A binder for this site on the SUKH-3 domain-containing protein from Streptomyces has to solve a mixed chemical problem. The strands present leucine, isoleucine and tyrosine side chains interspersed with polar groups, while the adjoining loops carry acidic residues and exposed backbone. An antibody Fv must cover the greasy parts without stranding polar groups that would otherwise be bonded to water.

Target: MLVPPPGPFDAAVRFITTYGLLNLTHPSDPESKLITNPTGGYEGDFGEIADLSRELGKRLFRIGYDLPDAGIFVVAEDGEFYCIHHAGVHYLGSDEFEFFGNWVKGDMQSV

Starting Fv: VH: QVQLQESGPGLVKPSETLSLTCTVSGGSITRSSYYWTWIRQSPGKGLEWIGHIHYSGSTNYNPSLKSRLTISIDTSKTQFSLKLSSVTAADTAIYYCVRQALPIGLDIWGQGTMVTVSS VL: DIQMTQSPSSLSASVGDRVTITCQASQDVNGYLNWYQQKPGKAPKLLIYDIVMLETGVPSRFSGSGSGTDFTFTISSLQPEDIATYFCQHNYDKSSAFGGGTKVEIK

Backbone model:
Amino acid sequence: MLVPPPGPFDAAVRFITTYGLLNLTHPSDPESKLITNPTGGYEGDFGEIADLSRELGKRLFRIGYDLPDAGIFVVAEDGEFYCIHHAGVHYLGSDEFEFFGNWVKGDMQSV
Amino acid sequence: QVQLQESGPGLVKPSETLSLTCTVSGGSITRSSYYWTWIRQSPGKGLEWIGHIHYSGSTNYNPSLKSRLTISIDTSKTQFSLKLSSVTAADTAIYYCVRQALPIGLDIWGQGTMVTVSS
Amino acid sequence: DIQMTQSPSSLSASVGDRVTITCQASQDVNGYLNWYQQKPGKAPKLLIYDIVMLETGVPSRFSGSGSGTDFTFTISSLQPEDIATYFCQHNYDKSSAFGGGTKVEIK
Repeated sequence: MLVPPPGPFDAAVRFITTYGLLNLTHPSDPESKLITNPTGGYEGDFGEIADLSRELGKRLFRIGYDLPDAGIFVVAEDGEFYCIHHAGVHYLGSDEFEFFGNWVKGDMQSV
Repeated sequence: QVQLQESGPGLVKPSETLSLTCTVSGGSITRSSYYWTWIRQSPGKGLEWIGHIHYSGSTNYNPSLKSRLTISIDTSKTQFSLKLSSVTAADTAIYYCVRQALPIGLDIWGQGTMVTVSS
Repeated sequence: DIQMTQSPSSLSASVGDRVTITCQASQDVNGYLNWYQQKPGKAPKLLIYDIVMLETGVPSRFSGSGSGTDFTFTISSLQPEDIATYFCQHNYDKSSAFGGGTKVEIK
């Protein structure tokens, strides 16, 4: 029996309909980019996302990735934002204003 | 801005080793997404991916060239290089060094350098 | 090895025409599909990545679509400066390959 793919939860739908498919260049670093493409990303990132979802006890949805440091960005069903990175997992805020602001400032709280 | 520049001999004798260096300026070569790539192009064969190297030293090579191919990186000189041994006329091409920004693609290209394999 | 089959190999169209180029991969490339433009005597230039995403500074008349193994590149209204050869490329599974290219000319 085929299981249909899970649909995105409300927080993910709201983010993607407003900010999806953007290529955002960091204002202070032209090499730094945030790509809000939920269907693009690094090979193996679904496994990383699944591991974090289990650890947090929350559903997560991929909302994009960054360059050049290969971060995976996700939103949780409660509206919280995280980055999965080779150096660890970082909390990026509880709404989109905090998310974008913390990305621009480089303010990330290790999880 | 980040720039890539190929250098090396434009003429190589058959059976010898083709050796090229790419100098990267205006940016870092030690970032997780960047793969430092060699691409070649000939009138008969089009664009051919040769291989790439990550600053960690990890490499991936085109299987058709792998037995003759070495790609190296020198982070202190901000350079990476290509050595292709036992060349023949089939290796005559324009050689490009290129930054690959995975998962995106080949976003910054050198000008290319013509290498002719001839007696 | 994933092979990329691109068609047509060349086409000729008038300014303002819609141009469509197709690319087929021998197996699923998991969304790692790009399009490049190469003008005579120049290095290729990245236009489209992630199948659909425009690189910075690329005009909106260029677009990409497709999924799985079948991909399409479109110029909605051909301009004289679009005379070039266009290539698809995959970046999947620690490997890469290009399509054979499509030379676009103005009638």

Numbering runs sequentially along each chain, with no antibody scheme applied. All structures and changes in binding here come from computation, not from experiment. Each candidate is built on and compared with the best design so far, which I call the template.

The first candidate changes heavy serine 32 to proline and light asparagine 91 to threonine. In simulations of the complex, it is predicted to bind more favorably than the starting design. In CDR-H1, heavy Ser32 makes a backbone hydrogen bond with target Pro68 and rests against target Asp69. Proline, which has no backbone NH, keeps only the Asp69 contact. Light position 91, in CDR-L3, just grazes target Glu43 with either side chain. The contacts don't explain the gain. Proline may stiffen the loop in a useful shape, but neither substitution is tested alone. Both enter the template.

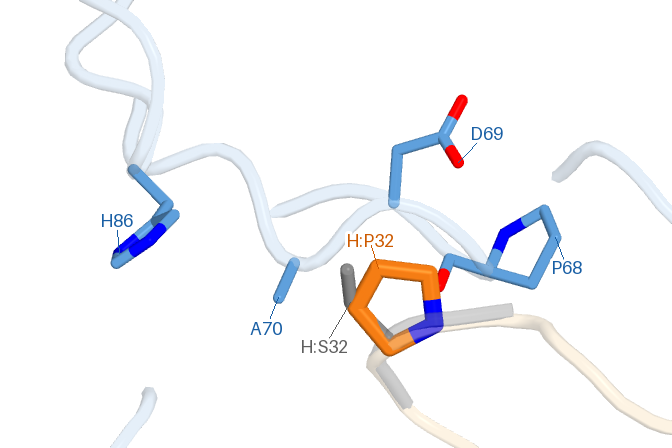
Heavy serine 32 to proline near target Pro68, Asp69, Ala70 and His86, with the old side chain gray, the new one orange and target residues blue. Here and below, any dashes link polar atoms that lie close in one sampled model; the text goes by what most predictions agree on, which may be fewer bonds.

When light tyrosine 49 to tryptophan is introduced, predicted binding declines. This framework tyrosine, just ahead of CDR-L2, hydrogen bonds to target Asn23 and lies against target Ile35. Tryptophan touches both, but its hydrogen bond goes to target Tyr65 instead. A plausible reading is that the larger ring fits this part of the sheet awkwardly, despite its new contact. The template keeps tyrosine.

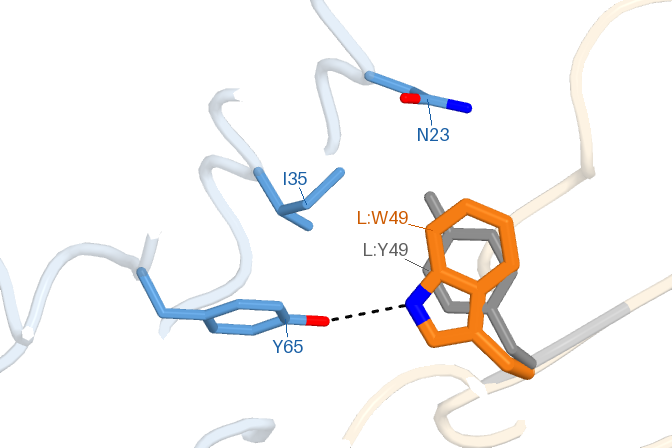
Light tyrosine 49 to tryptophan, with target Asn23, Ile35 and Tyr65.

With light aspartate 50 to glutamate included, the binder is expected to outbind the template. Light Asp50, in CDR-L2, hydrogen bonds to target Asn37 and Tyr65. Glutamate preserves those bonds, adds one to the backbone of target Gly41, and nestles against target Gly40 and Tyr65. Light Val52 also picks up a contact with target Leu21. The extra methylene apparently lets the same charge reach farther into the glycine loop, where the lack of side chains leaves the backbone accessible. Glu50 is carried forward.

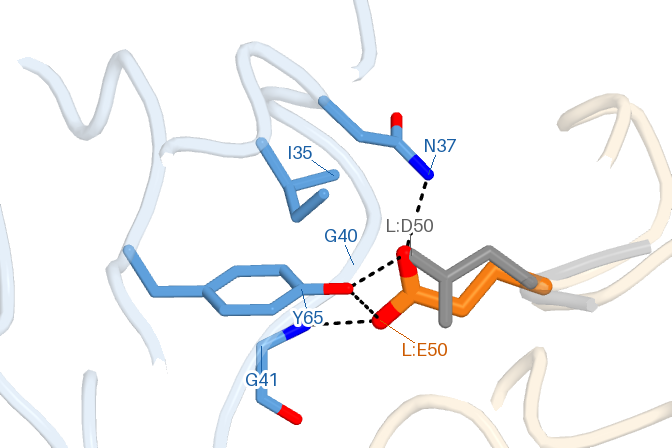
Light aspartate 50 to glutamate, with target Ile35, Asn37, Gly40, Gly41 and Tyr65.

For heavy glycine 26 to asparagine, the model expects binding to hold. The glycine sits at the edge of CDR-H1 and only brushes target Glu31, and asparagine finds no lasting partner. Across the interface, light Val52 and Met53 lose their contacts with target Leu21 and Leu22, respectively, at no evident net cost. Position 26 looks peripheral, and the template stays as it is.

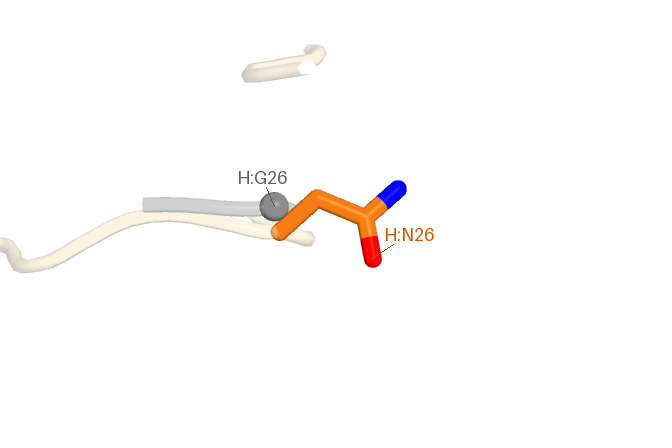
Heavy glycine 26 to asparagine, with no target residue near enough to be drawn.

Carrying light tyrosine 49 to phenylalanine, the binder is improved in predicted binding relative to the template. Removing the hydroxyl gives up the hydrogen bond to target Asn23, while the ring stays on target Ile35. Asn23 now bonds to the backbone of light Leu54, and light Glu55 regains the salt bridge to target Lys33 seen in the starting design. Contacts between heavy Val2 and target Glu31, and between light Val52 and target Leu21, drop out. Together with the tryptophan result, this suggests that a compact, nonpolar ring suits the spot, perhaps by letting CDR-L2 settle against the sheet. Phe49 joins the template.

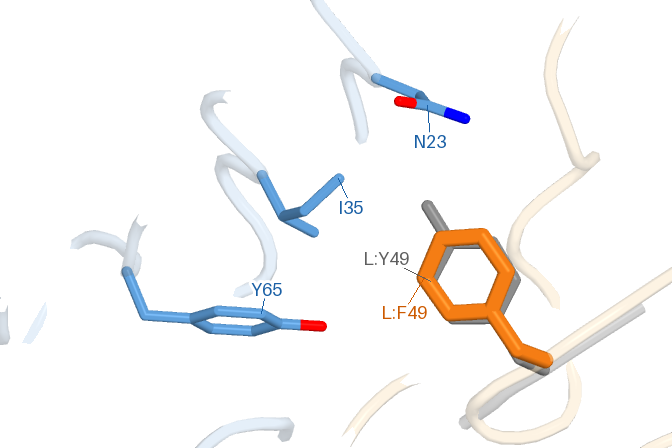
Light tyrosine 49 to phenylalanine, with target Asn23, Ile35 and Tyr65.

In simulations, the light aspartate 93 to asparagine variant is predicted to bind about as favorably as the template. Light Asp93, in CDR-L3, hydrogen bonds through its backbone to target Glu43, which puts like charges close together. Asparagine keeps the bond and removes the repulsion. That sounds helpful, but the repulsion may be weak to begin with, perhaps because water screens it. The substitution is not adopted on this result.

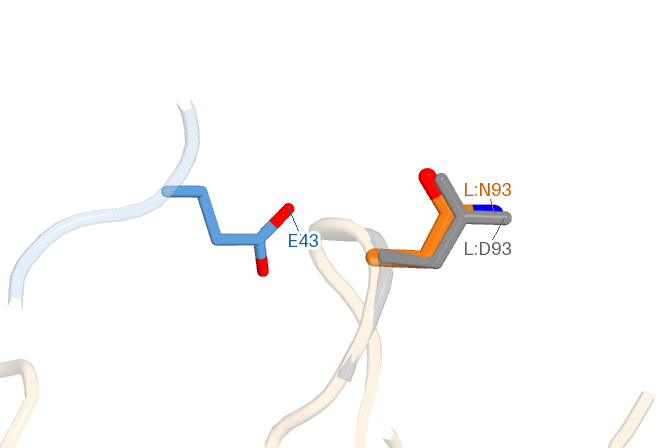
Light aspartate 93 to asparagine, beside target Glu43.

When heavy leucine 102 to glycine and light aspartate 93 to asparagine go in together, predicted binding improves. Light Asn93 again keeps the backbone bond to target Glu43. Heavy position 102, in CDR-H3, makes only glancing contact with target Tyr42 and Leu67 as either residue, while heavy Ser33 gains a hydrogen bond to the backbone of target Ala70. Since Asn93 alone makes no clear difference on this same template, the gain probably comes from Gly102 or from the pairing. Glycine may relieve crowding or allow a more comfortable turn in the loop. Both substitutions are kept.

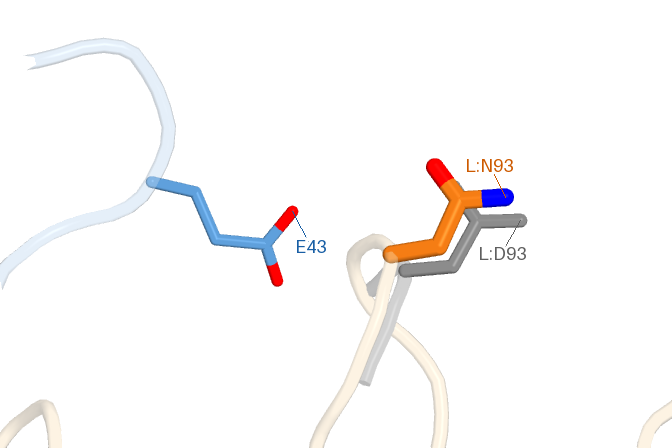
Light aspartate 93 to asparagine, one of this candidate's two substitutions, beside target Glu43.

With heavy alanine 101 to tyrosine and light asparagine 93 to tyrosine included, the binder is predicted to underperform the template by a wide margin. Heavy Ala101, in CDR-H3, scarcely reaches target Leu67. Tyrosine lies against target Leu67 and Pro68 and bonds to the backbone of target Glu31, but heavy Ser33 loses its own contact with Leu67. Light Tyr93, meanwhile, loses the bond to target Glu43 and has no stable replacement. Crowding at 101, disruption at 93 or both could be responsible. Neither is retained.

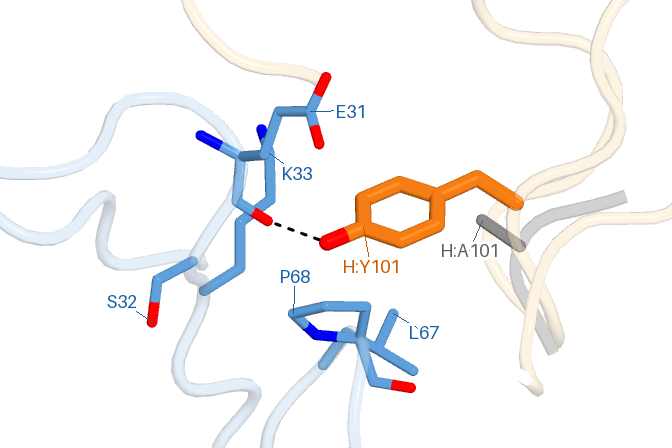
Heavy alanine 101 to tyrosine, with target Glu31, Ser32, Lys33, Leu67 and Pro68.

For heavy tyrosine 34 to threonine, the model expects binding to fall. The CDR-H1 tyrosine does double duty, hydrogen bonding to target Glu31 and leaning on target Pro68. Threonine also has a hydroxyl but seems too short for either job. The loop's contacts rearrange as well: heavy Arg31 leaves target Asp69 for target Glu31, heavy Pro32 moves from Asp69 to Pro68, and heavy Ser33 loses its bond to target Tyr42. Tyr34 thus appears to help hold CDR-H1 in register, and it stays.

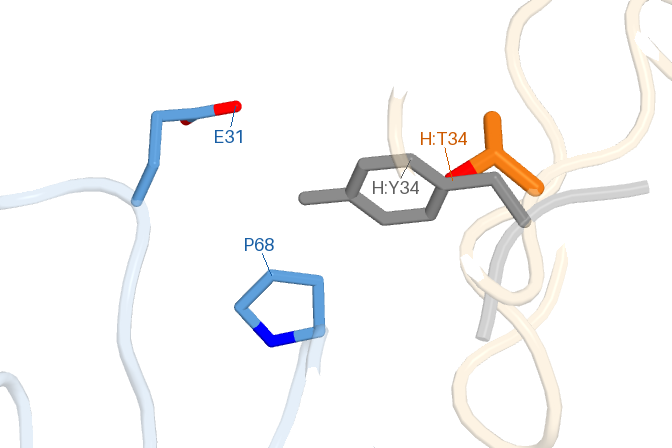
Heavy tyrosine 34 to threonine, with target Glu31 and Pro68.

Carrying heavy alanine 101 to isoleucine and light tyrosine 92 to lysine, the binder is severely impaired in modelled binding. Heavy Ile101 presses against target Leu67, while heavy Ser33 loses both its Leu67 contact and its bond to the backbone of target Ala70. In CDR-L3, light Tyr92 lies against target Glu43, whereas lysine hardly touches it and forms no salt bridge despite the opposite charge. Both larger residues tried at 101 coincide with Ser33 leaving Leu67, which suggests competition for space, although each comes with a second substitution that could account for the drop. The template is unchanged.

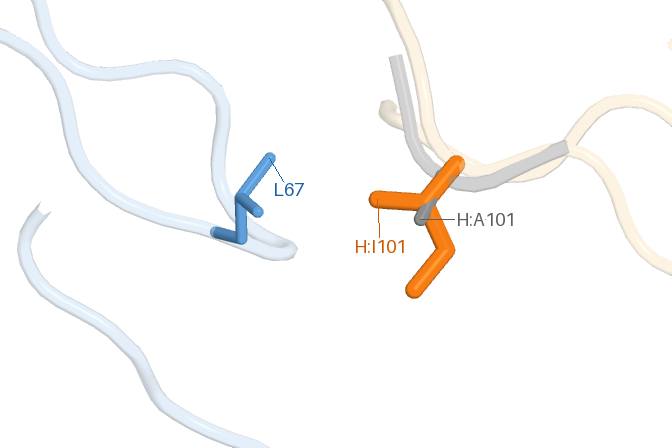
Heavy alanine 101 to isoleucine, beside target Leu67.

In simulations, the heavy arginine 99 to aspartate variant is predicted to bind far less favorably than the template. Arg99, at the base of CDR-H3, forms a salt bridge with target Glu31. Aspartate is shorter, carries the same charge as that glutamate and makes no persistent contact. Heavy Arg31 switches from target Asp69 to Glu31, heavy Pro32 also leaves Asp69, and heavy Ser33 loses its bond to target Tyr42. This resembles the shift seen with Thr34, so removing a partner of Glu31 seems to unsettle CDR-H1 too. Arg99 remains.

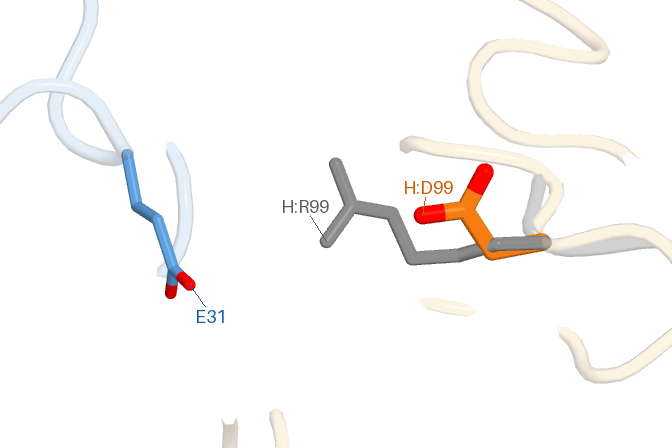
Heavy arginine 99 to aspartate, with target Glu31.

When light glutamate 55 to glutamine is introduced, predicted binding holds steady. The CDR-L2 glutamate pairs with target Lys33, while glutamine gives up that salt bridge and merely skims target Asn23. Salt bridges evidently differ in value, and this one may barely repay the cost of taking its charges out of water. With nothing gained, the template keeps Glu55.

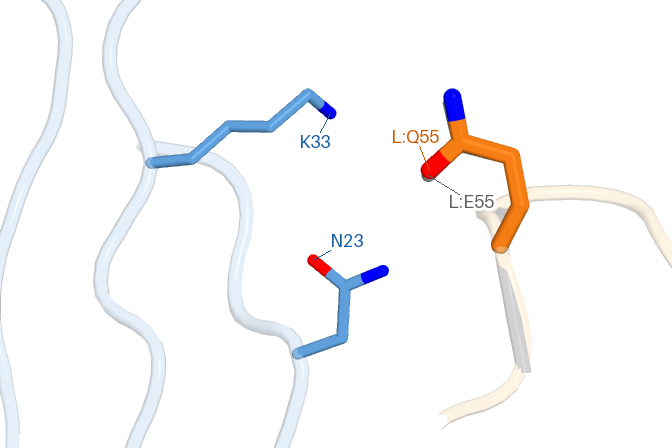
Light glutamate 55 to glutamine, with target Asn23 and Lys33.

With light glutamate 50 to phenylalanine included, the binder is expected to fall far short of the template. The model cannot place this variant on the target with confidence, so there are no new contacts to interpret. Phenylalanine cannot reproduce the glutamate's hydrogen bonds to target Asn37, Tyr65 and the Gly41 backbone, and its bulk probably fits that polar niche poorly. Glu50 stays.

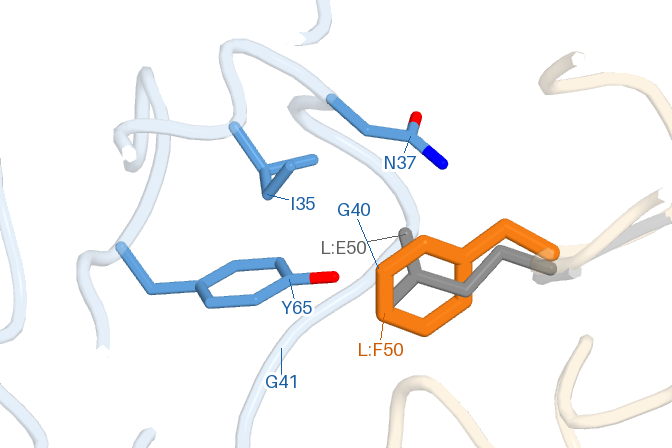
Light glutamate 50 to phenylalanine, laid onto the template's pose, with target Ile35, Asn37, Gly40, Gly41 and Tyr65.

For heavy arginine 31 to histidine combined with light glutamate 50 to aspartate, the model expects binding to drop. Heavy His31 still touches target Pro68 but, being shorter and mostly uncharged, loses the salt bridge to target Asp69. Light Asp50 retains its interactions with target Asn37 and Tyr65 but no longer reaches target Gly40 or Gly41. The result agrees with the earlier preference for glutamate, though it cannot tell us what histidine itself costs. Neither substitution is adopted.

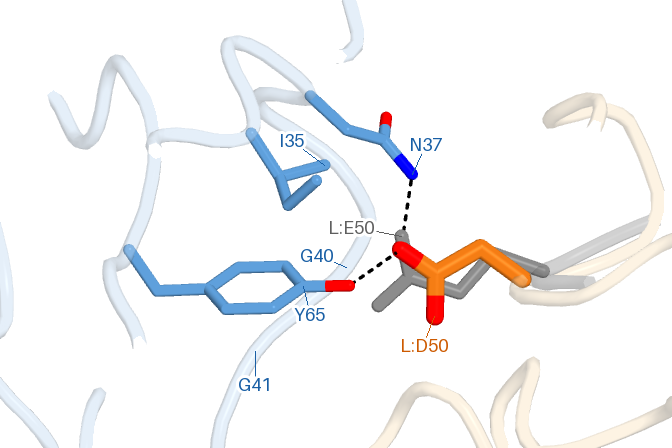
Light glutamate 50 to aspartate, with target Ile35, Asn37, Gly40, Gly41 and Tyr65.

Carrying light valine 52 to isoleucine and light leucine 54 to valine, the binder is essentially unchanged in predicted binding. Within CDR-L2, Ile52 reaches target Leu21, which Val52 does not reliably touch in this template. Val54 keeps the bond to target Asn23, unsurprisingly, since that bond uses the binder's backbone. The added hydrophobic contact brings no net benefit in this pairing, and the template stands.

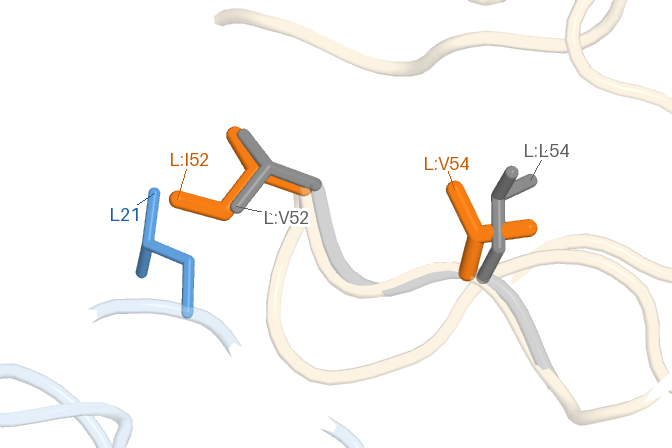
Light valine 52 to isoleucine and leucine 54 to valine, with target Leu21.

The best design overall is therefore the seventh candidate, with heavy Pro32 and Gly102 and light Phe49, Glu50, Thr91 and Asn93. It is predicted to bind far better than the starting Fv, and its interface is modelled with confidence.

Final Fv: VH: QVQLQESGPGLVKPSETLSLTCTVSGGSITRPSYYWTWIRQSPGKGLEWIGHIHYSGSTNYNPSLKSRLTISIDTSKTQFSLKLSSVTAADTAIYYCVRQAGPIGLDIWGQGTMVTVSS VL: DIQMTQSPSSLSASVGDRVTITCQASQDVNGYLNWYQQKPGKAPKLLIFEIVMLETGVPSRFSGSGSGTDFTFTISSLQPEDIATYFCQHTYNKSSAFGGGTKVEIK

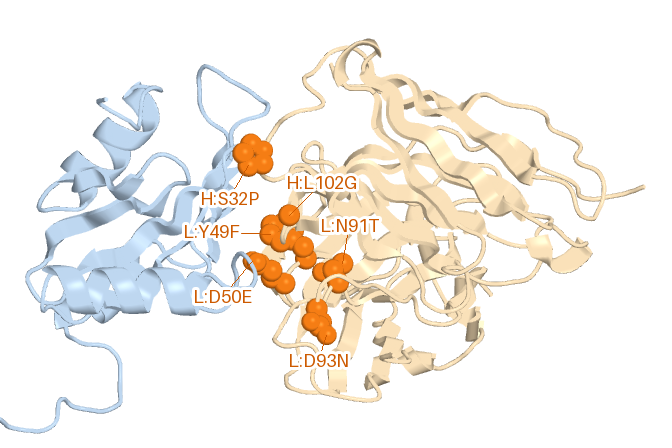
The whole final complex, with the target pale blue, the binder pale orange and side chains that differ from the start as orange spheres.

On the heavy side, the predictions favor a positive charge at 99 and a long aromatic hydrogen bond donor at 34, both engaging target Glu31. These appear to keep heavy Arg31, Pro32 and Ser33 aligned with the target loop around Pro68 and Asp69. Small residues at heavy 101 and 102 are the safer choice. Heavy Pro103 and Ile104 supply nonpolar contact around target Tyr42, Tyr65, Ile35 and Leu67, though neither is varied here.

On the light side, the predictions favor phenylalanine at 49 over target Ile35, and at 50 a carboxylate long enough to reach the target's Gly41 backbone as well as Asn37 and Tyr65. Light Tyr32, Tyr92 and the backbone of 93 attend to target Glu43, while the charges at light 55 and 93 seem dispensable. The things to avoid are an acid at heavy 99, a short side chain at heavy 34, tryptophan at light 49 and a hydrophobic ring at light 50. Less certainly, avoid added bulk at heavy 101 and substitutions that loosen CDR-L3's hold on target Glu43.